# Designing an antibody Fv against a YrhB domain

The target is a YrhB domain-containing protein from Streptomyces.

Target sequence: MISKNEALVAARSFVTASLGDQQYTIVMLPEESYERRLCWVVRFDTQESIDSGDPWKGPLTRVVVVPKDGSDVHYPPSPLPLDRYLDMVERGEWPPARNR

Starting Fv, numbered sequentially along each chain: VH: QVQLLESGGKLVKPGGSLRLSCAASGFTFSYYLMIWIRQAPGKGLEWISYINLDGDTTIYADSLMGRFTISRDNAKNSLYLQMNSLRTEDTAVYYCAREDLKLESDGSFYKEPIHWGQGTLVTVSS VL: DIVMTQSPLSLPVTPGEPASISCRSSQSLLDIDGNNYLEWYLQKPGQSPQLLIYLAFLRASGVPDRFSGSGSGTDFTLKISRVEAEDAGVYYCMQDLNGSYTFGGGTKVEIK

Here is the predicted structure of the unmutated complex.
């Protein structure tokens, strides 16, 4: 089981790597981040978006899933609502068999 | 009611310049990303440029080769397109459009349908 | 710029039958966030284009469920399960990866 701080560190590393050379300053939001049964849900923003009020100064996705079992940190599959995705994972129903 | 009204389209000679305007009403203009799109007669849609909320980020289609400049004046609720070195291939209806985002409870943003203006015709002919 | 190629260019369809439109991009539209930045538009005669599908498979508000999008990376498909007369028009795919926008050449759907 990983702690909230460990989840925040893993999420920051993932977001930083995924944004590459983009010039955004990543801000983790620990007070907006929370635990689910199988993962941590870690929210973040960019300082540029916070300062300007412009949501386009950063990725549209502002949340990261950190699994407790050590599997890969990832963005939730968009545009599925996050709670629906997490519920499906917790019920063992992810991924669905929709591509026959 | 969201309204976008383009103006300034007219007949110009090749090599000439023209400035298009888009007047926005029914919403807080400074909260929205704006774009220009054109459609030549009998042809498909072609994106031209994009400008963010405060105007510090602009992006252009490669095909324009630096001939067009997008700008905005948030105090006047207006979007502009300065077109220079016009060519006959620039003959088109020019639309301004507003991008919409919806904030979801997970903190992420989702796109909603764009709002289109009515269009203004630019004809480039000798 | 990313080149978007549609096929077919023209698609005559009998009402009630399915239709399928292909769109290919010169670069992957799969962004680092796991989303494919691909949209589908319909332009009916004499009208402004209307958004049907965004992020490759999401239906825009008010779009009937007979419209569905699929695909990932460079290869995308719009399907209409049962074409109706009101579906006639020109269909465009568009990429909006990284704020750069490019439309496909269009597919004219004709009801015969």
């Amino acid at each position: 089981m990983i702690s909230k701080n460990e989840a925040l560190v893993a999420a920051r590393s993932f977001v930083t790597a995924s944004l590459g050379d983009q010039q955004y300053t990543i801000v983790m939001l620990p007070e907006e981040s929370y635990e689910r049964r199988l993962c941590w849900v870690v929210r973040f923003d960019t300082q540029e978006s916070i300062d300007s009020g412009d949501p386009w100064k950063g990725p549209l996705t502002r949340v990261v899933v950190v699994p407790k079992d050590g599997s890969d940190v990832h963005y939730p599959p968009s545009p599925l609502p996050l709670d629906r995705y997490l519920d499906m994972v917790e019920r063992g129903e992810w991924p669905p068999a929709r591509n026959r | 009611q969201v309204q976008l009204l383009e103006s300034g389209g007219k007949l110009v000679k090749p090599g000439g310049s023209l400035r298009l305007s888009c007047a926005a009403s029914g919403f807080t203009f400074s909260y929205y990303l704006m774009i220009w799109i054109r459609q030549a007669p009998g042809k498909g849609l072609e994106w031209i440029s994009y400008i963010n909320l405060d105007g510090d980020t602009t992006i252009y289609a490669d095909s324009l080769m630096g001939r067009f400049t997008i700008s905005r004046d948030n105090a006047k609720n207006s979007l502009y397109l300065q077109m220079n070195s016009l060519r006959t291939e620039d003959t088109a209806v020019y639309y301004c459009a507003r991008e919409d985002l919806k904030l979801e409870s997970d903190g992420s943003f989702y796109k909603e349908p764009i709002h289109w203006g009515q269009g203004t015709l630019v004809t480039v002919s000798s | 710029d990313i080149v978007m190629t549609q096929s077919p260019l023209s698609l005559p369809v009998t009402p009630g039958e399915p239709a399928s439109i292909s769109c290919r991009s010169s670069q992957s539209l799969l962004d680092i966030d796991g989303n494919n930045y691909l949209e589908w538009y319909l332009q009916k005669p004499g009208q402004s284009p209307q958004l049907l599908i965004y992020l490759a498979f999401l239906r825009a508000s008010g779009v009937p469920d007979r419209f569905s999008g699929s695909g990932s990376g460079t290869d995308f498909t719009l399907k209409i399960s049962r074409v109706e007369a009101e579906d006639a028009g020109v269909y465009y795919c568009m990429q909006d990866l990284n704020g750069s926008y490019t439309f496909g050449g269009g597919t004219k759907v004709e009801i015969k």

Every structure and outcome here is computed rather than measured.

## The heavy-chain loops

Heavy-chain Tyr50 has no steady contact with the target, while Tyr110, in CDR-H3, rests on target Pro79. What would you expect Y50Q and Y110K to do to predicted binding? Probably strengthen it, and both changes carry forward. Lys110 hydrogen-bonds to target Ser78, while Gln50 remains out of contact. A flexible polar side chain may suit this loop, though an indirect effect of Gln50 is also possible.

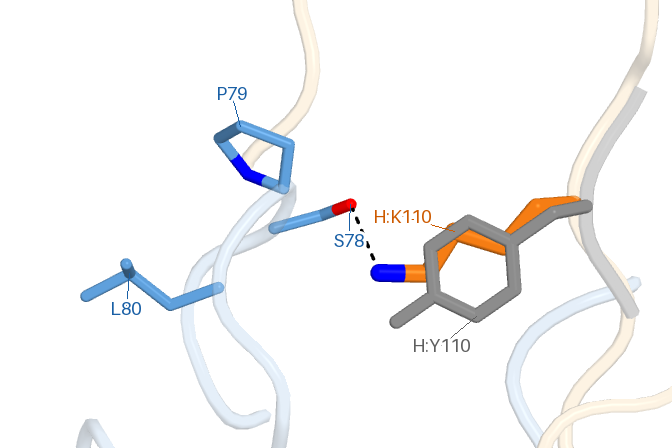
Heavy-chain Y110K beside target Ser78 and Pro79, with the old side chain gray, the new one orange and the target blue. The close-ups each come from a single predicted structure, whose polar contacts are dashed; the text follows the consensus of the predictions, so the two can differ.

Heavy-chain Ser108 touches target Thr61 and hydrogen-bonds to the Arg62 backbone. Its neighbour Phe109 lies against target Pro55, Leu60 and Arg62, pairing backbones with Leu60. Are S108N and F109Y favourable or unfavourable for binding? Unfavourable, the prediction says. The old contacts persist, but Asn108 now touches target Val63 and heavy-chain Asp106 no longer does. The larger residue may crowd the loop, or the tyrosine hydroxyl may suit its oily surroundings poorly.

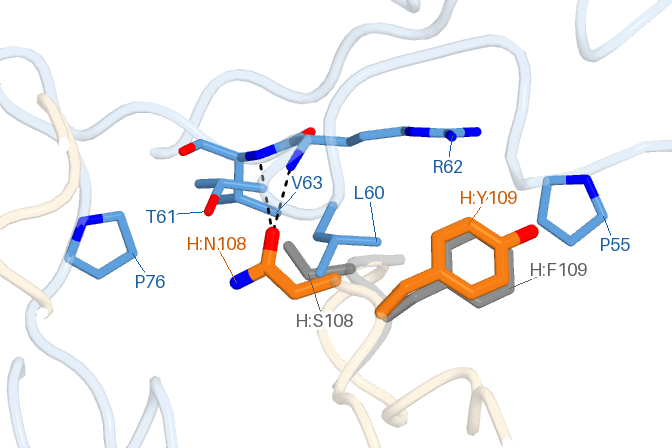
Heavy-chain S108N and F109Y near target Pro55, Leu60, Thr61, Arg62 and Val63.

Heavy-chain Gly107 only grazes target Arg43 and Arg62. If G107V accompanies F109W, at the ring lying on target Pro55, Leu60 and Arg62, is predicted binding increased, decreased or unchanged? Greatly decreased. Val107 meets Arg43, but Trp109 lacks the Arg62 contact and heavy-chain Asp106 leaves target Val63. Glycine allows turns that valine resists, so the loop may be strained, although the two changes are not separated here.

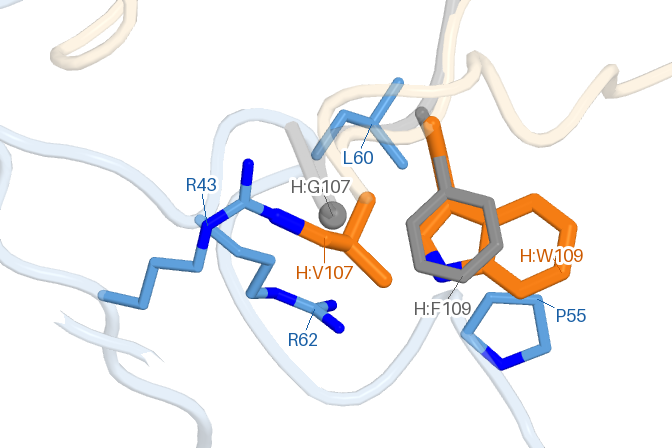
Heavy-chain G107V and F109W with target Arg43, Pro55, Leu60 and Arg62.

Heavy-chain Asp56 forms a salt bridge with target Lys57, and heavy-chain Leu101 nestles against target Pro55, Trp56 and Leu60. Would a design with D56S and L101W be preferred over the best design so far? No, it is predicted to bind far worse. The model cannot place it reliably, so its contacts are unknown. Losing a charge pair while forcing a large ring into a leucine's space is a plausible cause.

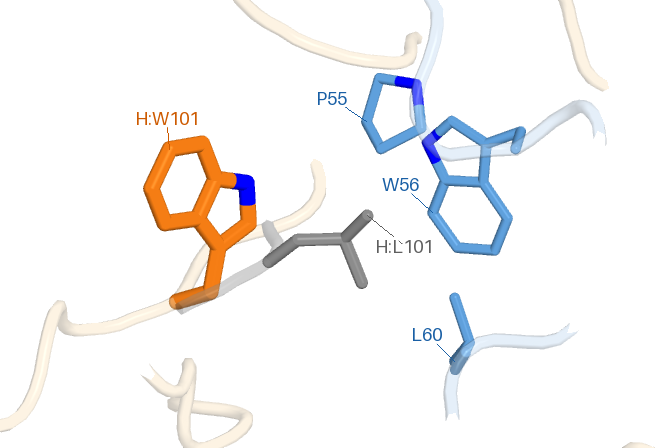
Heavy-chain L101W, laid onto the earlier design's pose, with target Pro55, Trp56 and Leu60.

Heavy-chain Phe29 makes no lasting target contact, and heavy-chain Glu99 sits against target Trp56. What should F29G and E99Q do to the strength of binding? Strengthen it, by prediction, so both join the best design so far. Gln99 still touches Trp56, and Gly29 stays out of contact. Elsewhere, heavy-chain Tyr31 reaches target Pro55, light-chain Ile32 reaches Thr61, and light-chain Tyr37 reaches Leu60. A neutral amide may be easier to bury beside tryptophan than an acid, or glycine may let CDR-H1 settle differently.

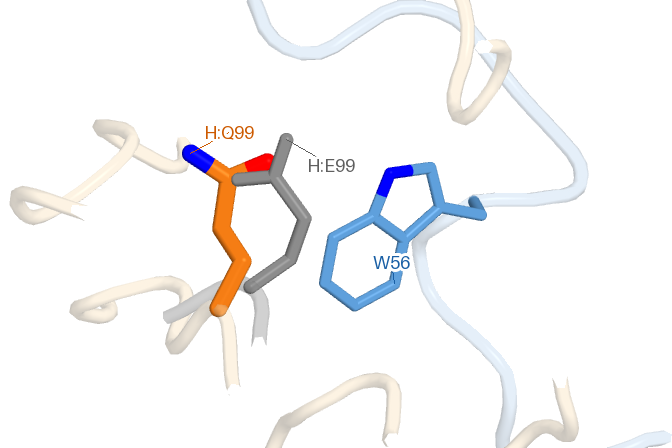
Heavy-chain E99Q next to target Trp56.

Heavy-chain Leu101 still touches target Pro55, Trp56 and Leu60, while Lys110 now only brushes target Ser78 and Pro79. Do L101Y and K110T help or hinder binding? They are predicted to hinder it. Thr110 rests on Pro79, but Tyr101 keeps only Trp56 and the binder shifts. New contacts form around Pro55 and Trp56, yet heavy-chain Asn52 loses its hydrogen bond to target Asp54, and heavy-chain Leu33 leaves Trp56. Tyrosine probably fits the leucine's space poorly.

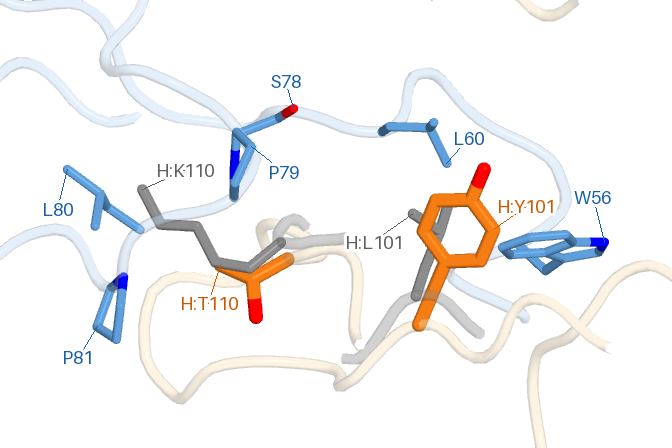
Heavy-chain L101Y and K110T near target Trp56, Leu60 and Pro79, with the old binder laid onto the new pose.

## Where both chains meet the target

Light-chain Ile32 touches target Ser18, Leu19, Pro59, Thr61 and Tyr75, and heavy-chain Phe109 covers Pro55, Leu60 and Arg62. With heavy-chain F109I and light-chain I32L, does predicted binding rise, fall or hold? It falls sharply. Ile109 misses Pro55, Leu32 misses Pro59 and Thr61, and heavy-chain Ser108 loses its hold on Thr61 and the Arg62 backbone. Both replacements are hydrophobic, which suggests that shape matters here as well as oiliness.

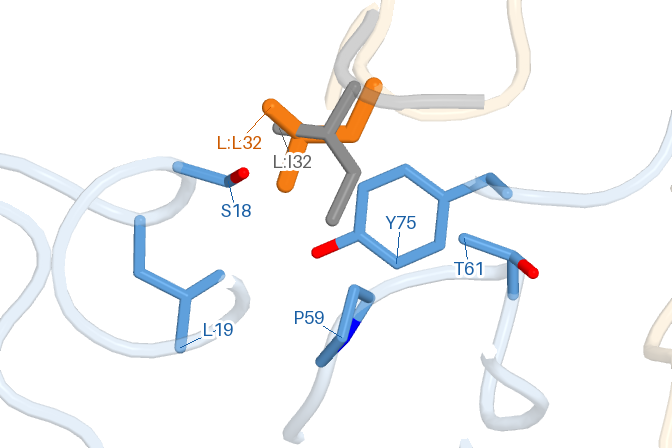
Light-chain I32L among target Ser18, Leu19, Pro59, Thr61 and Tyr75.

Heavy-chain Leu33 leans on target Trp56, and light-chain Leu58 on target Pro79. Would heavy-chain L33G with light-chain L58V engage the target better? No, predicted binding is about the same, and neither change is kept. Gly33 hardly reaches Trp56, Val58 lets go of Pro79, and light-chain Asn35 loses its hydrogen bond to target Ser78. These contacts appear to be dispensable.

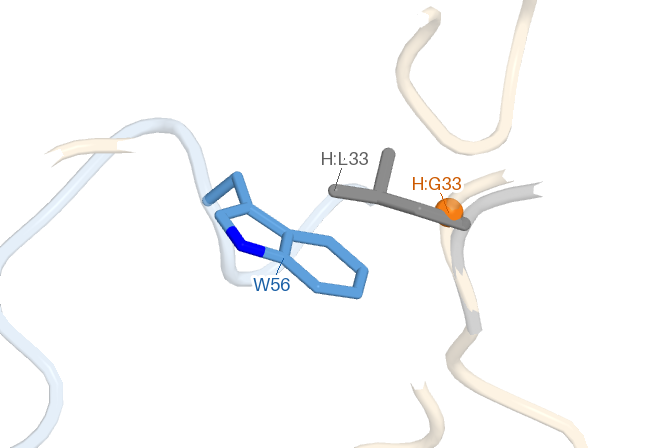
Heavy-chain L33G beside target Trp56.

Heavy-chain Leu101 lies against target Pro55, Trp56 and Leu60, and Gly107 skims target Arg43 and Arg62. What would you expect from L101Y paired with G107P? Much weaker predicted binding. Tyr101 touches Pro55 and hydrogen-bonds to Trp56 but misses Leu60, and Pro107 makes no steady contact. The binder shifts, again breaking the bond from heavy-chain Asn52 to target Asp54. Both designs with Tyr101 move, which points to its bulk, and a rigid proline may add strain.

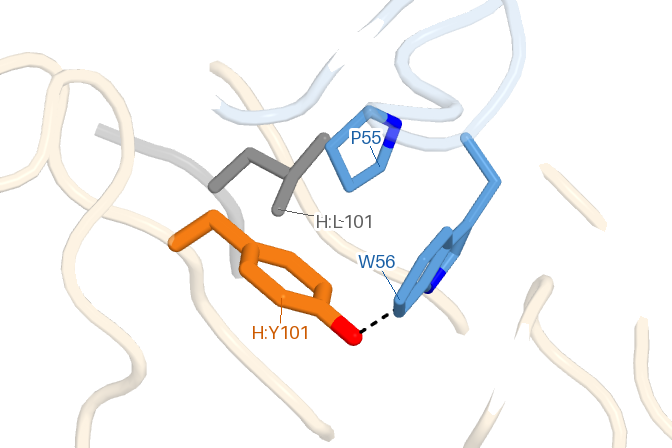
Heavy-chain L101Y with target Pro55 and Trp56, the old binder laid onto the new pose.

Heavy-chain Tyr31 rests on target Pro55, and heavy-chain Gln99 on target Trp56. Are Y31K and Q99F favourable for binding? The model finds them unfavourable. Lys31 keeps Pro55 and adds a hydrogen bond to the backbone of target Gly53, while Phe99 keeps Trp56. Light-chain Ile32 slips off target Thr61, and heavy-chain Asp54 approaches the like charge of target Asp54. These indirect costs may outweigh the new bond, but the contacts give no clear explanation.

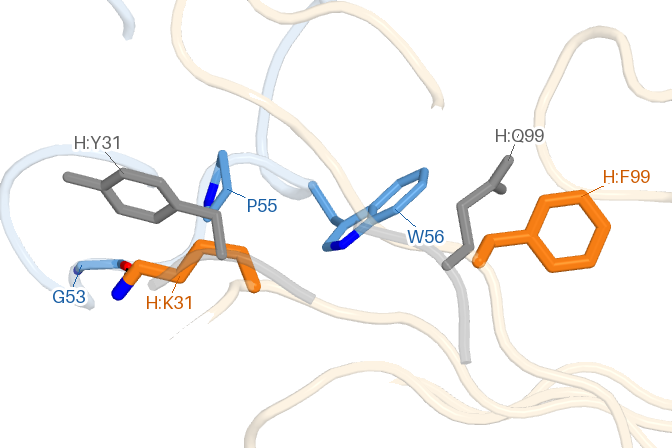
Heavy-chain Y31K and Q99F near target Gly53, Pro55 and Trp56.

Heavy-chain Phe109 spans target Pro55, Leu60 and Arg62, and light-chain Tyr37 also touches Leu60. Do heavy-chain F109K and light-chain Y37L increase binding, decrease it or leave it unchanged? They decrease it greatly in the prediction. Lys109 retains Pro55 and Leu60 but brings a positive charge close to Arg62, and Leu37 falls out of contact. Repulsion from the arginine is a likely contributor.

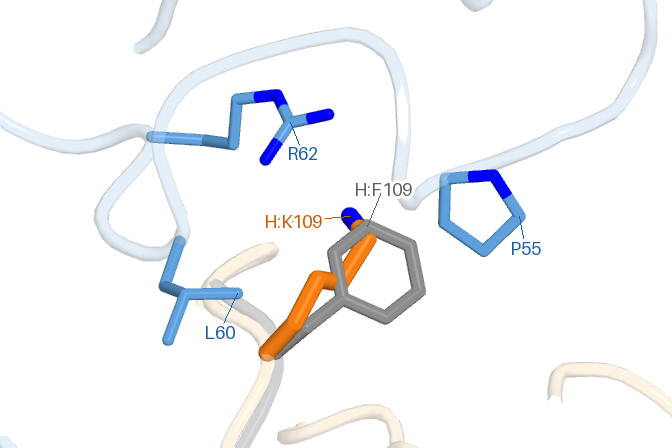
Heavy-chain F109K with target Pro55, Leu60 and Arg62.

## Around the target's Trp56 and Leu60

Heavy-chain Tyr32 scarcely touches target Trp56, whereas Leu101 contacts it along with Pro55 and Leu60. Would a design with Y32G and L101R be preferred? No, the best design so far is predicted to bind far better. Gly32 remains marginal. Arg101 touches Trp56 and Leu60 and hydrogen-bonds to the backbones of target Pro55 and Gly58, but its charge lies near target Arg62. The added bonds probably cannot pay for repulsion and a charge in a nonpolar spot.

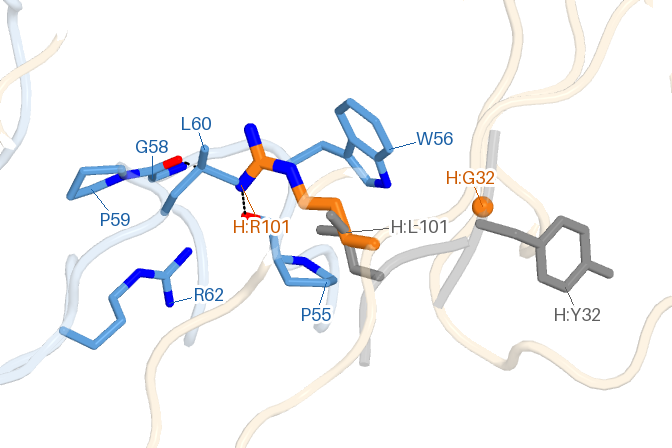
Heavy-chain Y32G and L101R near target Pro55, Trp56, Gly58, Leu60 and Arg62.

Heavy-chain Asp106 makes a backbone hydrogen bond with target Arg43 and touches Val63 and Leu82, while Phe109 covers target Pro55, Leu60 and Arg62. What are D106E and F109G likely to do to binding? Weaken it, according to the model. Glu106 reproduces the aspartate's contacts, but Gly109 keeps only the backbone pairing with Leu60. The missing ring is the likelier cause, despite new contacts elsewhere, including heavy-chain Leu103 on Pro55.

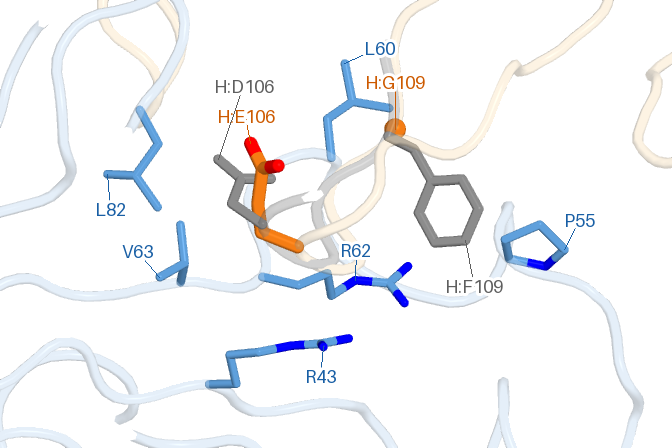
Heavy-chain D106E and F109G with target Arg43, Pro55, Leu60, Arg62, Val63 and Leu82.

Heavy-chain Leu33 touches target Trp56, and heavy-chain Asp54 just grazes target Ser52. Are L33Y and D54K favourable or unfavourable? Neither; they look neutral in the prediction and are not kept. Tyr33 stays on Trp56 and Lys54 hydrogen-bonds to the Ser52 backbone, while heavy-chain Leu101 loses Trp56. Gains and losses may cancel. Position 33 seems tolerant, since designs with glycine and tyrosine there fare alike.

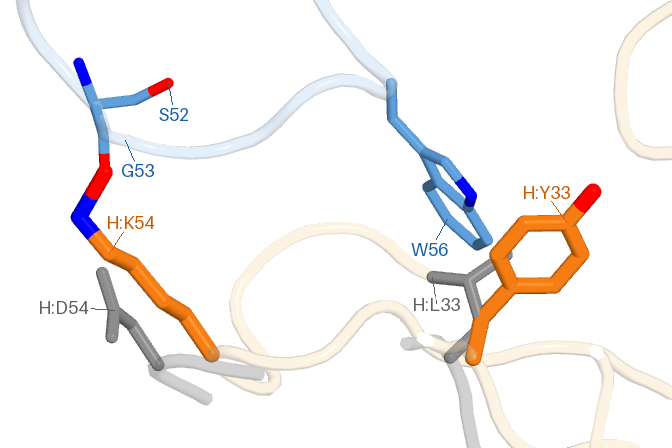
Heavy-chain L33Y and D54K near target Ser52, Gly53 and Trp56.

Heavy-chain Asp106 sits by target Arg43, Val63 and Leu82, and Phe109 by target Pro55, Leu60 and Arg62. With D106N and F109W, does predicted binding go up, go down or stay level? It goes up, and both changes carry forward. Asn106 keeps the backbone bond with Arg43 and touches Leu82, though not Val63. Trp109 retains all the phenylalanine's contacts, including the one with Arg62 that it lacked alongside Val107. A broader ring may cover this patch better when Gly107 is intact, and a neutral residue may suit Leu82, but neither change is tested alone.

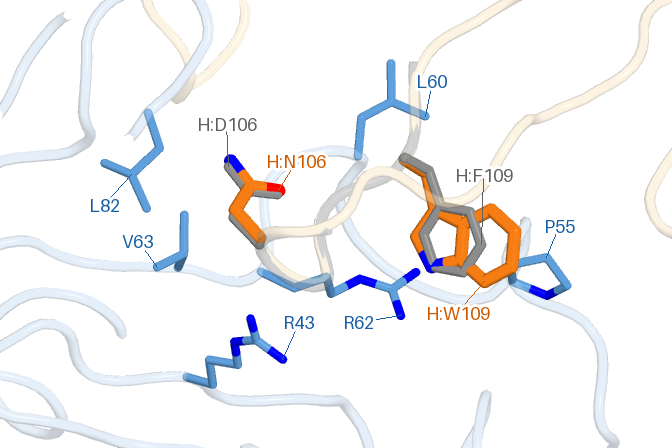
Heavy-chain D106N and F109W with target Arg43, Pro55, Leu60, Arg62, Val63 and Leu82.

Heavy-chain Gln99 touches target Trp56, and Trp109 lies across target Pro55, Leu60 and Arg62. Would Q99E and W109F, which restore the starting residues, be preferred for engaging the target? No, predicted binding is far worse. Both residues keep the same partners, but heavy-chain Asp56 loses its salt bridge with target Lys57, and light-chain Ile32 and Asp33 leave target Thr61. This suggests that Gln99, Trp109 or both help seat the wider interface.

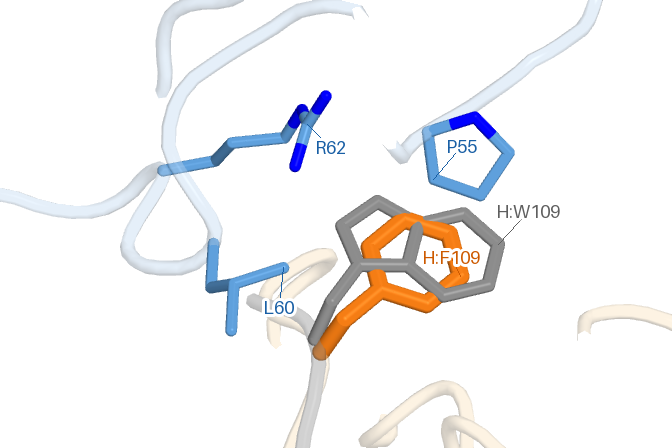
Heavy-chain W109F against target Pro55, Leu60 and Arg62.

Light-chain Tyr37 touches target Leu60, and light-chain Gly99 is barely within reach of target Trp56. What would you expect Y37Q and G99N to do to predicted binding? Probably nothing, and the best design so far stands. Asn99 gains contact with Trp56, while Gln37 loses Leu60 and light-chain Asp33 leaves target Thr61. The exchange appears even. It also hints that the earlier drop with Y37L owed more to heavy-chain Lys109.

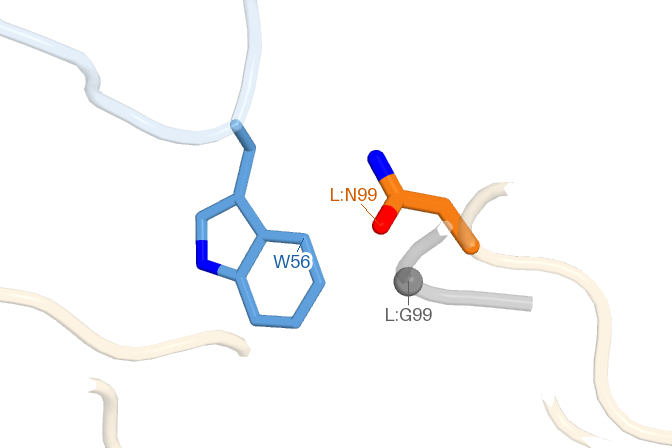
Light-chain G99N beside target Trp56.

## What this target wants

The best design overall carries heavy-chain F29G, Y50Q, E99Q, D106N, F109W and Y110K, with the light chain unchanged. It is predicted to bind far better than the starting Fv, with a confidently modelled interface.

Final sequence: VH: QVQLLESGGKLVKPGGSLRLSCAASGFTGSYYLMIWIRQAPGKGLEWISQINLDGDTTIYADSLMGRFTISRDNAKNSLYLQMNSLRTEDTAVYYCARQDLKLESNGSWKKEPIHWGQGTLVTVSS VL: DIVMTQSPLSLPVTPGEPASISCRSSQSLLDIDGNNYLEWYLQKPGQSPQLLIYLAFLRASGVPDRFSGSGSGTDFTLKISRVEAEDAGVYYCMQDLNGSYTFGGGTKVEIK

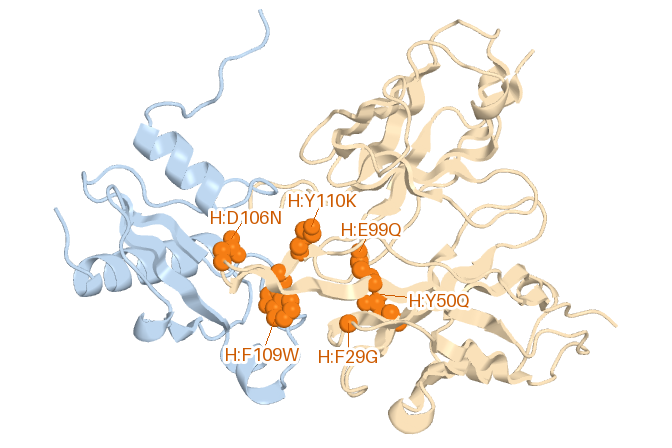
The final complex, with the target pale blue, the binder pale orange and side chains that differ from the start as orange spheres.

The predictions favour a CDR-H3 that covers target Pro55, Trp56, Leu60 and Arg62. They favour leucine at heavy-chain 101 and a large aromatic ring at 109, best of all tryptophan in company with Asn106, with its backbone paired to target Leu60. The best design also has neutral Gln99 against target Trp56, flexible Gly107 and small Ser108 bonded to the Arg62 backbone. Because the changes came in pairs, each of these preferences is an inference.

Around that core, the predictions favour keeping heavy-chain Asn52 bonded to target Asp54, heavy-chain Asp56 paired with target Lys57, and light-chain Ile32 against target Pro59 and Thr61. Heavy-chain 33 and 54 and light-chain 37 and 58 look more forgiving.

They disfavour bulky rings at heavy-chain 101, valine or proline at 107, loss of the ring at 109, and a positive charge at 101 or 109, close to target Arg62. An extra hydrogen bond does not appear to make up for disturbing this core.